# Mutating a minibinder against an ArsR-type helix-turn-helix protein

The starting design is a helical minibinder of 76 residues, set against an HTH arsR-type domain-containing protein from Bacilli.

Target sequence: MTIKLLNIDDEKRARIFKALSEKKRIEIVRYLMERPQANSCGEIGRTLGMDKSNVTYHLKIMNDAELIHVVREGQNKKIHLVKDMFNAAVPGFLDSL

Starting binder: SSLLSPELRELLELVAIDYIDYYGITDPDNVDGYVEEVAREMKKPLPDQADFDSPAVKQEIKEIFREKVREKLAAQ

The predicted pose of the binder on its target:
Amino acid sequence: MTIKLLNIDDEKRARIFKALSEKKRIEIVRYLMERPQANSCGEIGRTLGMDKSNVTYHLKIMNDAELIHVVREGQNKKIHLVKDMFNAAVPGFLDSL
Amino acid sequence: SSLLSPELRELLELVAIDYIDYYGITDPDNVDGYVEEVAREMKKPLPDQADFDSPAVKQEIKEIFREKVREKLAAQ
Repeated sequence: MTIKLLNIDDEKRARIFKALSEKKRIEIVRYLMERPQANSCGEIGRTLGMDKSNVTYHLKIMNDAELIHVVREGQNKKIHLVKDMFNAAVPGFLDSL
Repeated sequence: SSLLSPELRELLELVAIDYIDYYGITDPDNVDGYVEEVAREMKKPLPDQADFDSPAVKQEIKEIFREKVREKLAAQ
């Protein structure tokens, strides 16, 4: 099985490190590693003590860095970690959480 | 001209969509409570990106909410 090659230039690296420089976004990463099936902004906010609009703000930064992927399926919204991006850009980071 | 940068407008559009989905908002003419909450909460992480206390900025946020509610209704 061939691992997909990811293009990570310095602009993308800067976005990734900006996204990970905030502890609230690290808490969101930990949440998503533990709860892959129930990922609405409301649920994240209730669990982490964050307002829904602040969750949306943090998720946008993470999405712009391609660290998450957001899929809307009808009335359902699912937020997924892009683990391959973490492993390419910051090897060992997810294992350290 | 808009008081919202393109980047801030994009974020507020996403926030409105998330509120509409979470609360099941169906009335574009009854959104003021959500707009006030969003302005109050977005001021905290983004105090310098707009004057969220101003009626003009809140009115732009309100128009975003109204637009997104109408779009969701039209898609049904």

The binder's first helix lies along the target helix bearing K52, S53, T56, Y57 and K60, while binder D18 reaches R72 and K77 on the target's strands. The second helix places E37 and E41 near target D51, and the following loop rests on target Y57. Binding has not been measured: every structure and outcome here is a computed prediction. Each mutant is made from, and compared with, the best design so far, called the incumbent.

## 1. E10->D, D18->S, Y19->H, L46->V

Binder E10 pairs with target K60, and D18 with target R72 and K77; Y19 and L46 touch target S53 and Y57, respectively. Predicted affinity worsens greatly. The mutant cannot be placed reliably, and although the loss of the D18 charge is a plausible cause, no single mutation can be blamed.

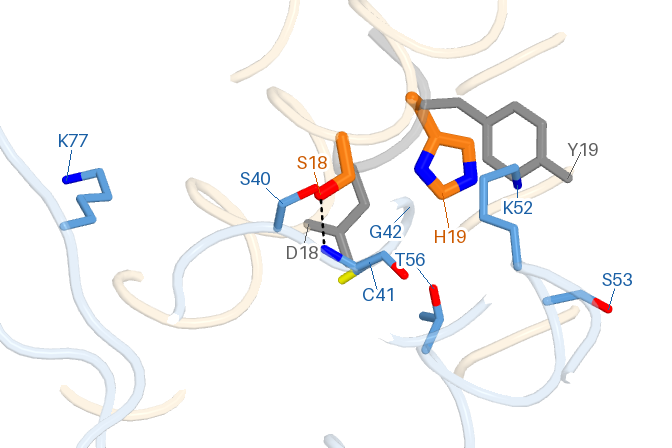
D18->S and Y19->H, with old side chains in gray, new ones in orange and target residues, including S53, T56 and K77, in blue. Dashes in these pictures mark polar contacts in a single prediction; some don't hold up in repeat predictions, and the text doesn't count them.

## 2. L11->Q, I17->D, Y22->W, E41->N

Binder L11 nestles among target T56, Y57 and K60, and I17 grazes target R72. Y22 meets target G42, R46 and K52, while E41 adjoins target D51. Modeling suggests that the binder loses much of its affinity. No dependable pose emerges to show why.

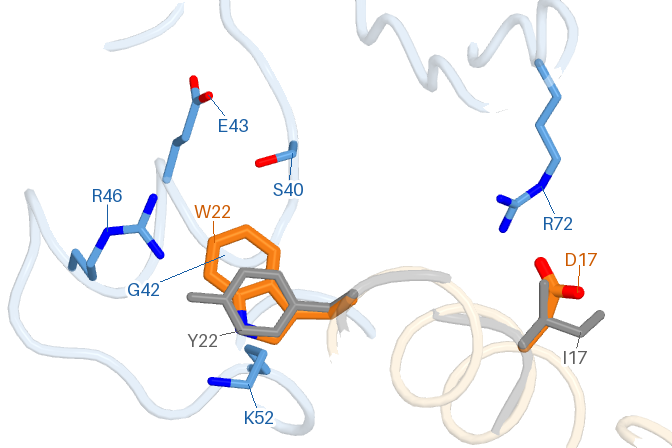
Y22->W and I17->D, overlaid on the incumbent's pose near target G42, R46, K52 and R72.

## 3. D18->N

Binder D18 forms salt bridges with target R72 and K77, hydrogen-bonds to T56 and touches C41. Computed affinity falls far below the incumbent's, and the binding mode becomes uncertain. Asparagine has nearly the shape of aspartate but no charge, so the salt bridges probably anchor the complex.

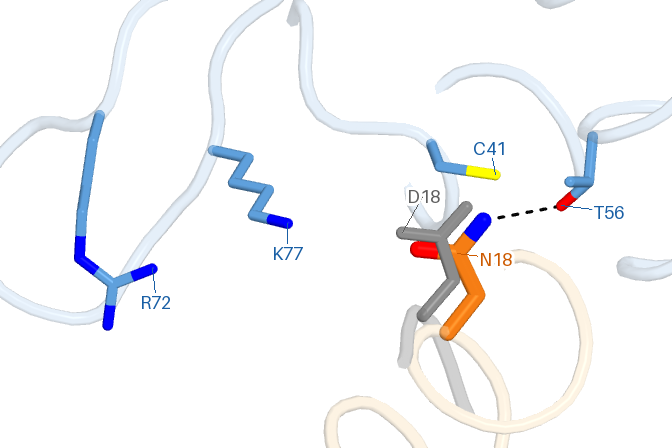
D18->N among target C41, T56, R72 and K77.

## 4. I17->Y, Y22->W, Y23->W, E41->N

Binder I17 skims target R72, Y22 and Y23 hydrogen-bond to target R46 and K52, respectively, and E41 lies against target D51. For predicted binding, this combination is strongly detrimental. The larger rings may crowd the interface, but without a trustworthy pose that remains conjecture.

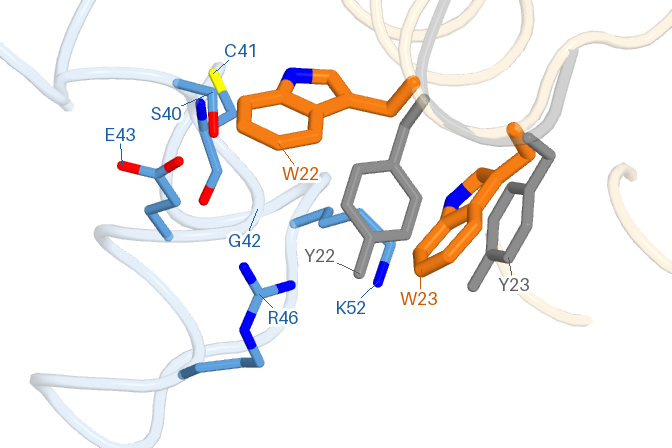
Y22->W and Y23->W, overlaid on the incumbent's pose near target G42, R46 and K52.

## 5. D18->N, Y22->K, E41->Q, P45->L

Binder D18 bridges target R72 and K77, Y22 bonds to target R46, E41 abuts target D51, and P45 covers target N54 and Y57. With these mutations, the modeled complex seems far more loosely bound and has no well-defined arrangement. D18->N, damaging by itself, could suffice to explain this.

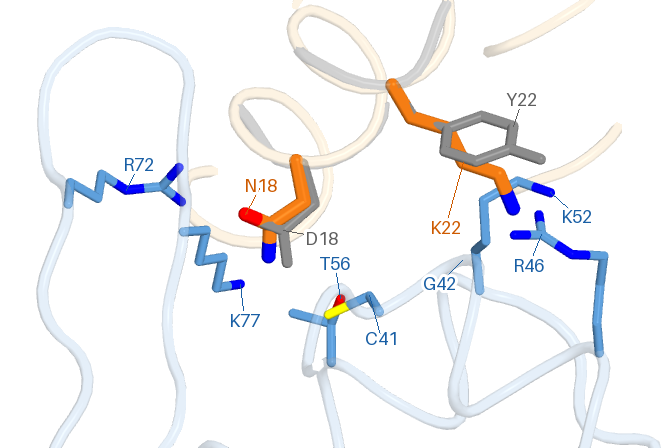
D18->N and Y22->K, overlaid on the incumbent's pose near target R46, K52, R72 and K77.

## 6. E41->Q

Binder E41 presses against target D51, acid beside acid. The mutation raises predicted affinity substantially, and this mutant becomes the incumbent.

Q41 still touches target D51, but now hydrogen-bonds to the side chain and backbone of target S53 and, through its own backbone, to target N54. Binder E37 no longer sits close to target D51, and binder D21 gains contact with target Q75. The amide probably helps by replacing repulsion with hydrogen bonding at the same reach. Its presence in mutant 5 shows how companions can mask a useful mutation.

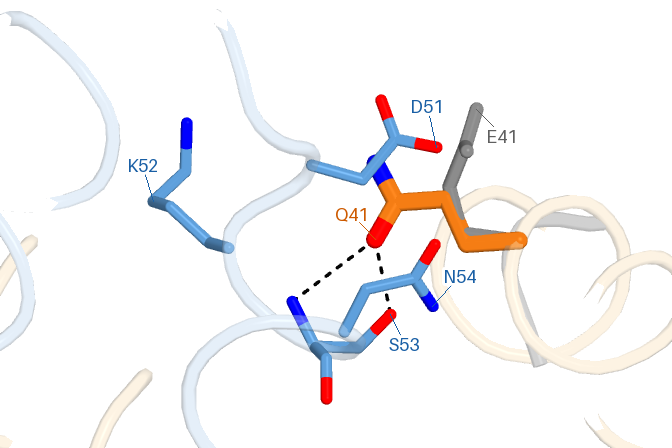
E41->Q beside target D51, S53 and N54.

## 7. Y22->E

Binder Y22 lies against target G42 and K52 and hydrogen-bonds to R46. Predicted affinity worsens sharply. E22 makes salt bridges with target R46 and K52, but the binder shifts, parting its L11, Y19 and D21 from target T56, S53 and Q75, respectively. In this background, the new ion pairs apparently fail to repay the lost packing.

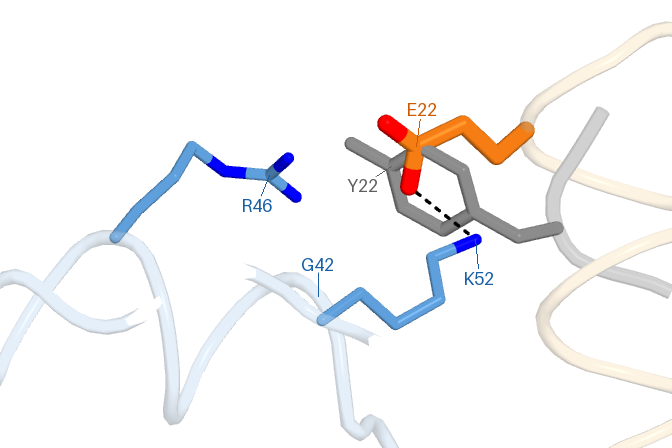
Y22->E beside target G42, R46 and K52.

## 8. V15->I, Y22->E, Q41->T, Q49->E

Binder V15 sits on target S53 and T56, Y22 on target G42 and K52, and Q41 bonds to target S53 and N54; Q49 has no lasting contact. Modeling suggests that the binder gains affinity, and all four mutations pass into the new incumbent.

I15 covers the same residues as valine, and T41 keeps hydrogen bonds to target S53 and N54, though not to the S53 backbone. E22 only brushes target S40, G42 and K52, and E49 stays unengaged. Isoleucine may fill its site better, but the contacts do not clearly explain the gain.

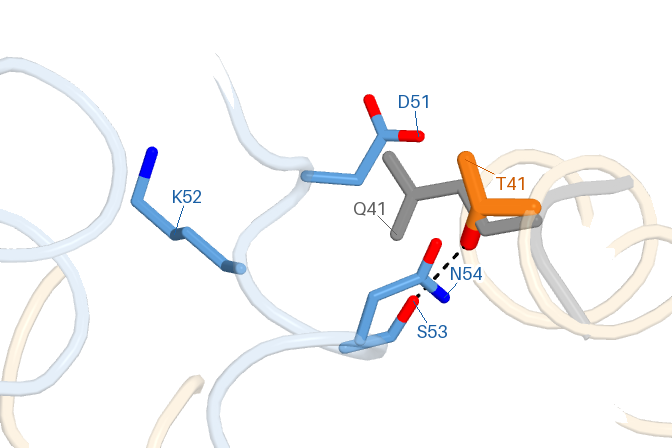
Q41->T beside target D51, S53 and N54.

## 9. D18->N, E22->F, T41->Q, S54->D

Binder D18 still pairs with target R72 and K77, E22 makes only glancing contact, T41 bonds to target S53 and N54, and S54 has no steady partner. Computed affinity drops far below the incumbent's. As with every earlier replacement of D18, no credible pose results, which again implicates the missing carboxylate.

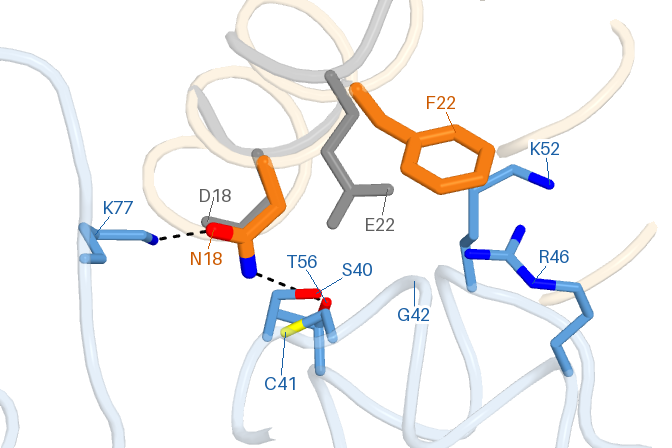
D18->N and E22->F near target C41, G42, K52, T56 and K77.

## 10. Y19->W

Binder Y19 leans on target K52 and S53. As far as predicted binding goes, the mutation is detrimental. W19 retains only the K52 contact, binder T41 loses its backbone bond to target N54, and binder E37 again approaches target D51. The larger ring seems to unsettle the neighboring helix in this background.

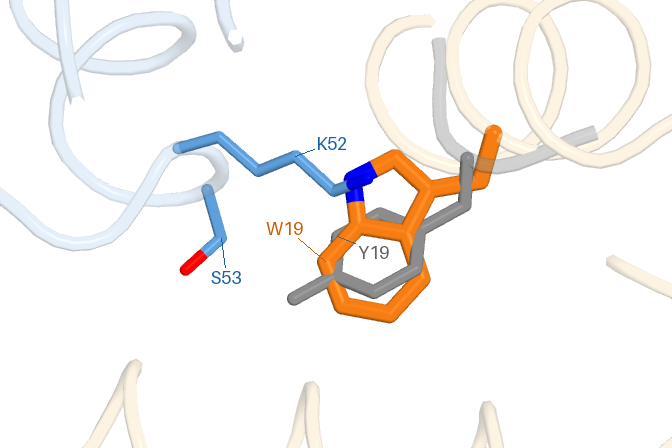
Y19->W beside target K52 and S53.

## 11. L11->Q

Binder L11 fits against target T56, Y57 and K60. With glutamine here, the modeled complex seems more loosely bound. Q11 still touches target Y57 and K60 and adds a hydrogen bond to the Y57 backbone, but leaves T56; binder M42 also picks up target Y57. A branched hydrocarbon probably suits this patch better than an amide, which must shed water to enter.

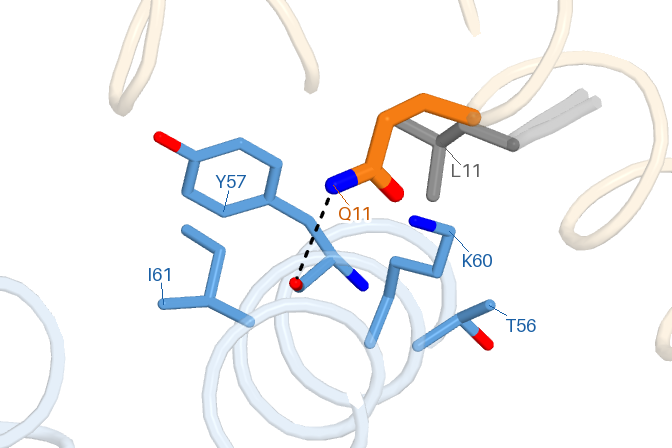
L11->Q among target T56, Y57, K60 and I61.

## 12. Y19->W, Y23->D, T41->Q, S54->N

Binder Y19 and Y23 both contact target K52, T41 bonds to target S53 and N54, and S54 makes no persistent contact. Together the mutations raise predicted affinity, and all four are carried forward.

D23 forms a salt bridge with target K52, while W19 rests on that lysine and hydrogen-bonds to target S53. Q41 regains the bond to the S53 backbone but lacks the one to target N54; binder N54 stays free. Binder E22, though unchanged, now settles against target S40 and C41 and pairs with K77. The smaller residue at 23 may let W19 and E22 seat well, but no mutant isolates that effect.

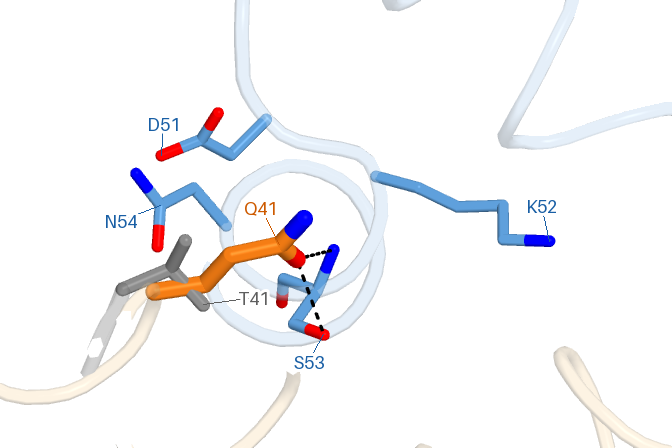
T41->Q beside target D51, S53 and N54.

## 13. R40->L

Binder R40 forms a salt bridge with target D51. Predicted affinity is roughly maintained, and the incumbent stays. L40 finds no stable partner on the target, which suggests that this ion pair adds little, perhaps because water competes well for both charges.

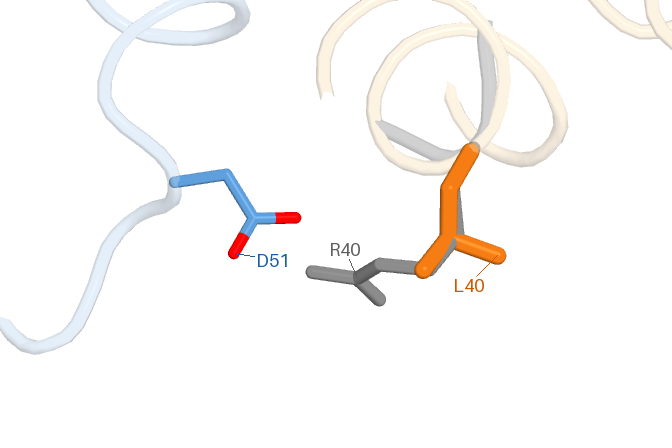
R40->L near target D51.

## 14. E22->R, D23->P, R40->Q, P45->D

Binder E22, D23 and R40 pair with target K77, K52 and D51, respectively, and P45 lies on target N54 and Y57. Modeling suggests a large loss of affinity. The binder adopts a different pose, with R22 skimming target D51, P23 and Q40 disengaged, and D45 bonding to target Y57 and touching I61. Removing acids that face lysines is a likely cause, and proline may also distort the helix.

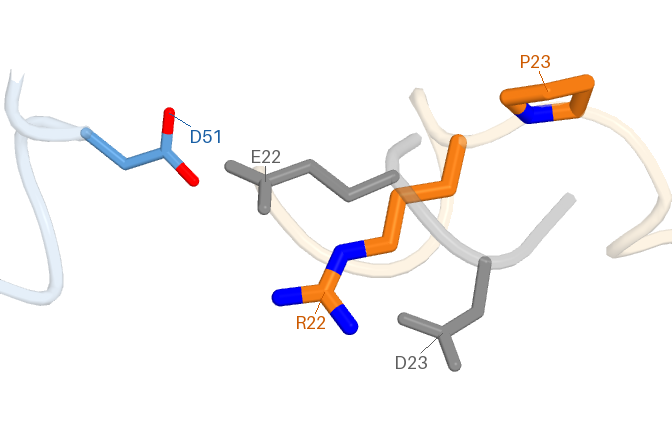
E22->R and D23->P with target D51, the incumbent overlaid on the mutant's pose.

## 15. L11->G, D21->G, D23->S, L46->Y

Binder L11 contacts target T56, Y57 and K60, D21 touches target Q75, D23 pairs with target K52, and L46 meets target Y57. Computed affinity decreases steeply relative to the incumbent.

Y46 adds hydrogen bonds to target N54 and H58, but the glycines scarcely reach the target and S23 loses the salt bridge. Binder E22 turns from target C41 toward K52, and binder E10 nears the like-charged target D64. Lost contacts, and perhaps a helix loosened by glycine, seem to outweigh anything the tyrosine offers.

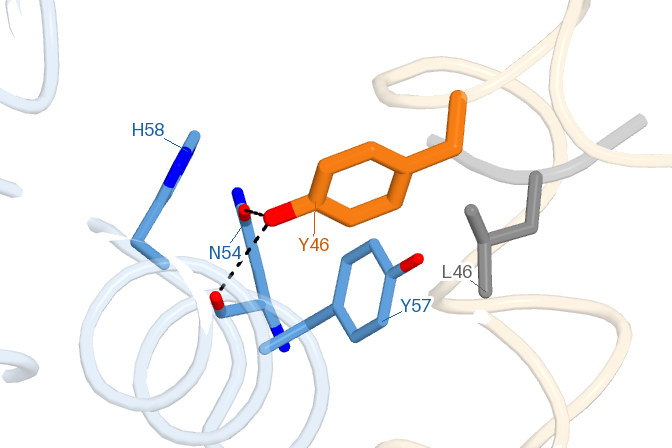
L46->Y beside target N54, Y57 and H58.

## 16. D23->W

Binder D23 makes a salt bridge with target K52. For predicted binding, the mutation is highly detrimental. W23 hardly reaches the lysine, and binder E22 pairs with it instead, giving up packing against target S40 and a bond to the C41 backbone. Binder W19 also loses its bond to target S53. By satisfying K52, D23 appears to keep its neighbors in their own sites.

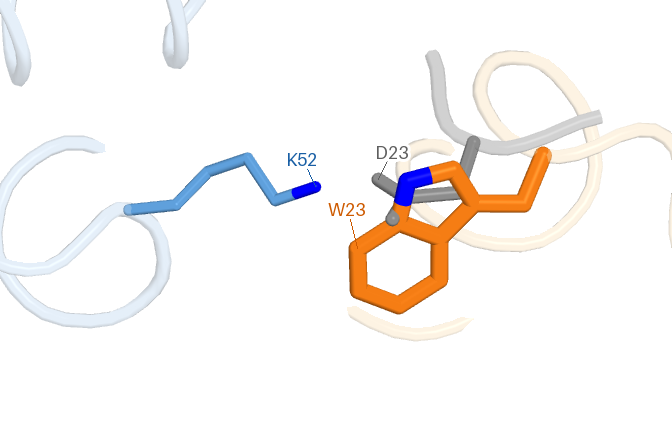
D23->W beside target K52.

## The best design and what the target favors

Mutant 12 is the best design, predicted to bind far better than the start. It carries V15->I, Y19->W, Y22->E, Y23->D, E41->Q, Q49->E and S54->N.

Final sequence: SSLLSPELRELLELIAIDWIDEDGITDPDNVDGYVEEVARQMKKPLPDEADFDNPAVKQEIKEIFREKVREKLAAQ

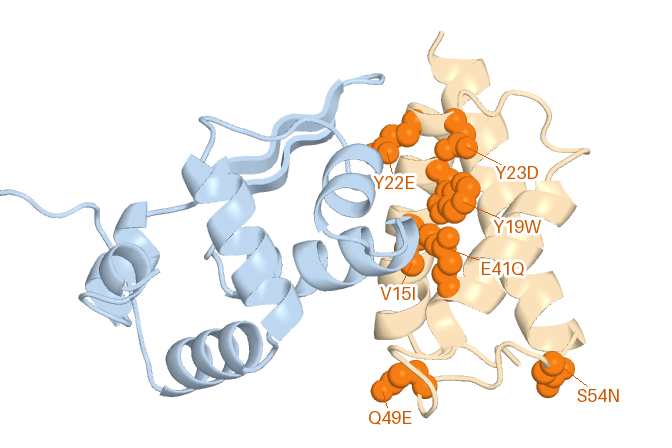
The whole final complex, with the target in pale blue, the binder in pale orange and side chains that differ from the start as orange spheres.

The predictions favor a first helix that offers acids to the target's basic residues. The evidence is strongest for binder D18, facing target R72 and K77, and D23, facing target K52. Binder E22 and W19 depend on context: each is unfavorable when introduced alone, yet both fit well in the design containing D23.

Along target T56, Y57 and K60, the favored surface is largely nonpolar, supplied by binder L11, L14, I15, P45 and L46, although only L11 is tested singly. At binder position 41, the predictions favor a neutral hydrogen-bonding side chain such as glutamine, while the salt bridge from R40 appears dispensable. They argue against neutralizing D18, exchanging D23 for a bulky ring, making position 11 polar, or leaving an acid at 41 beside target D51.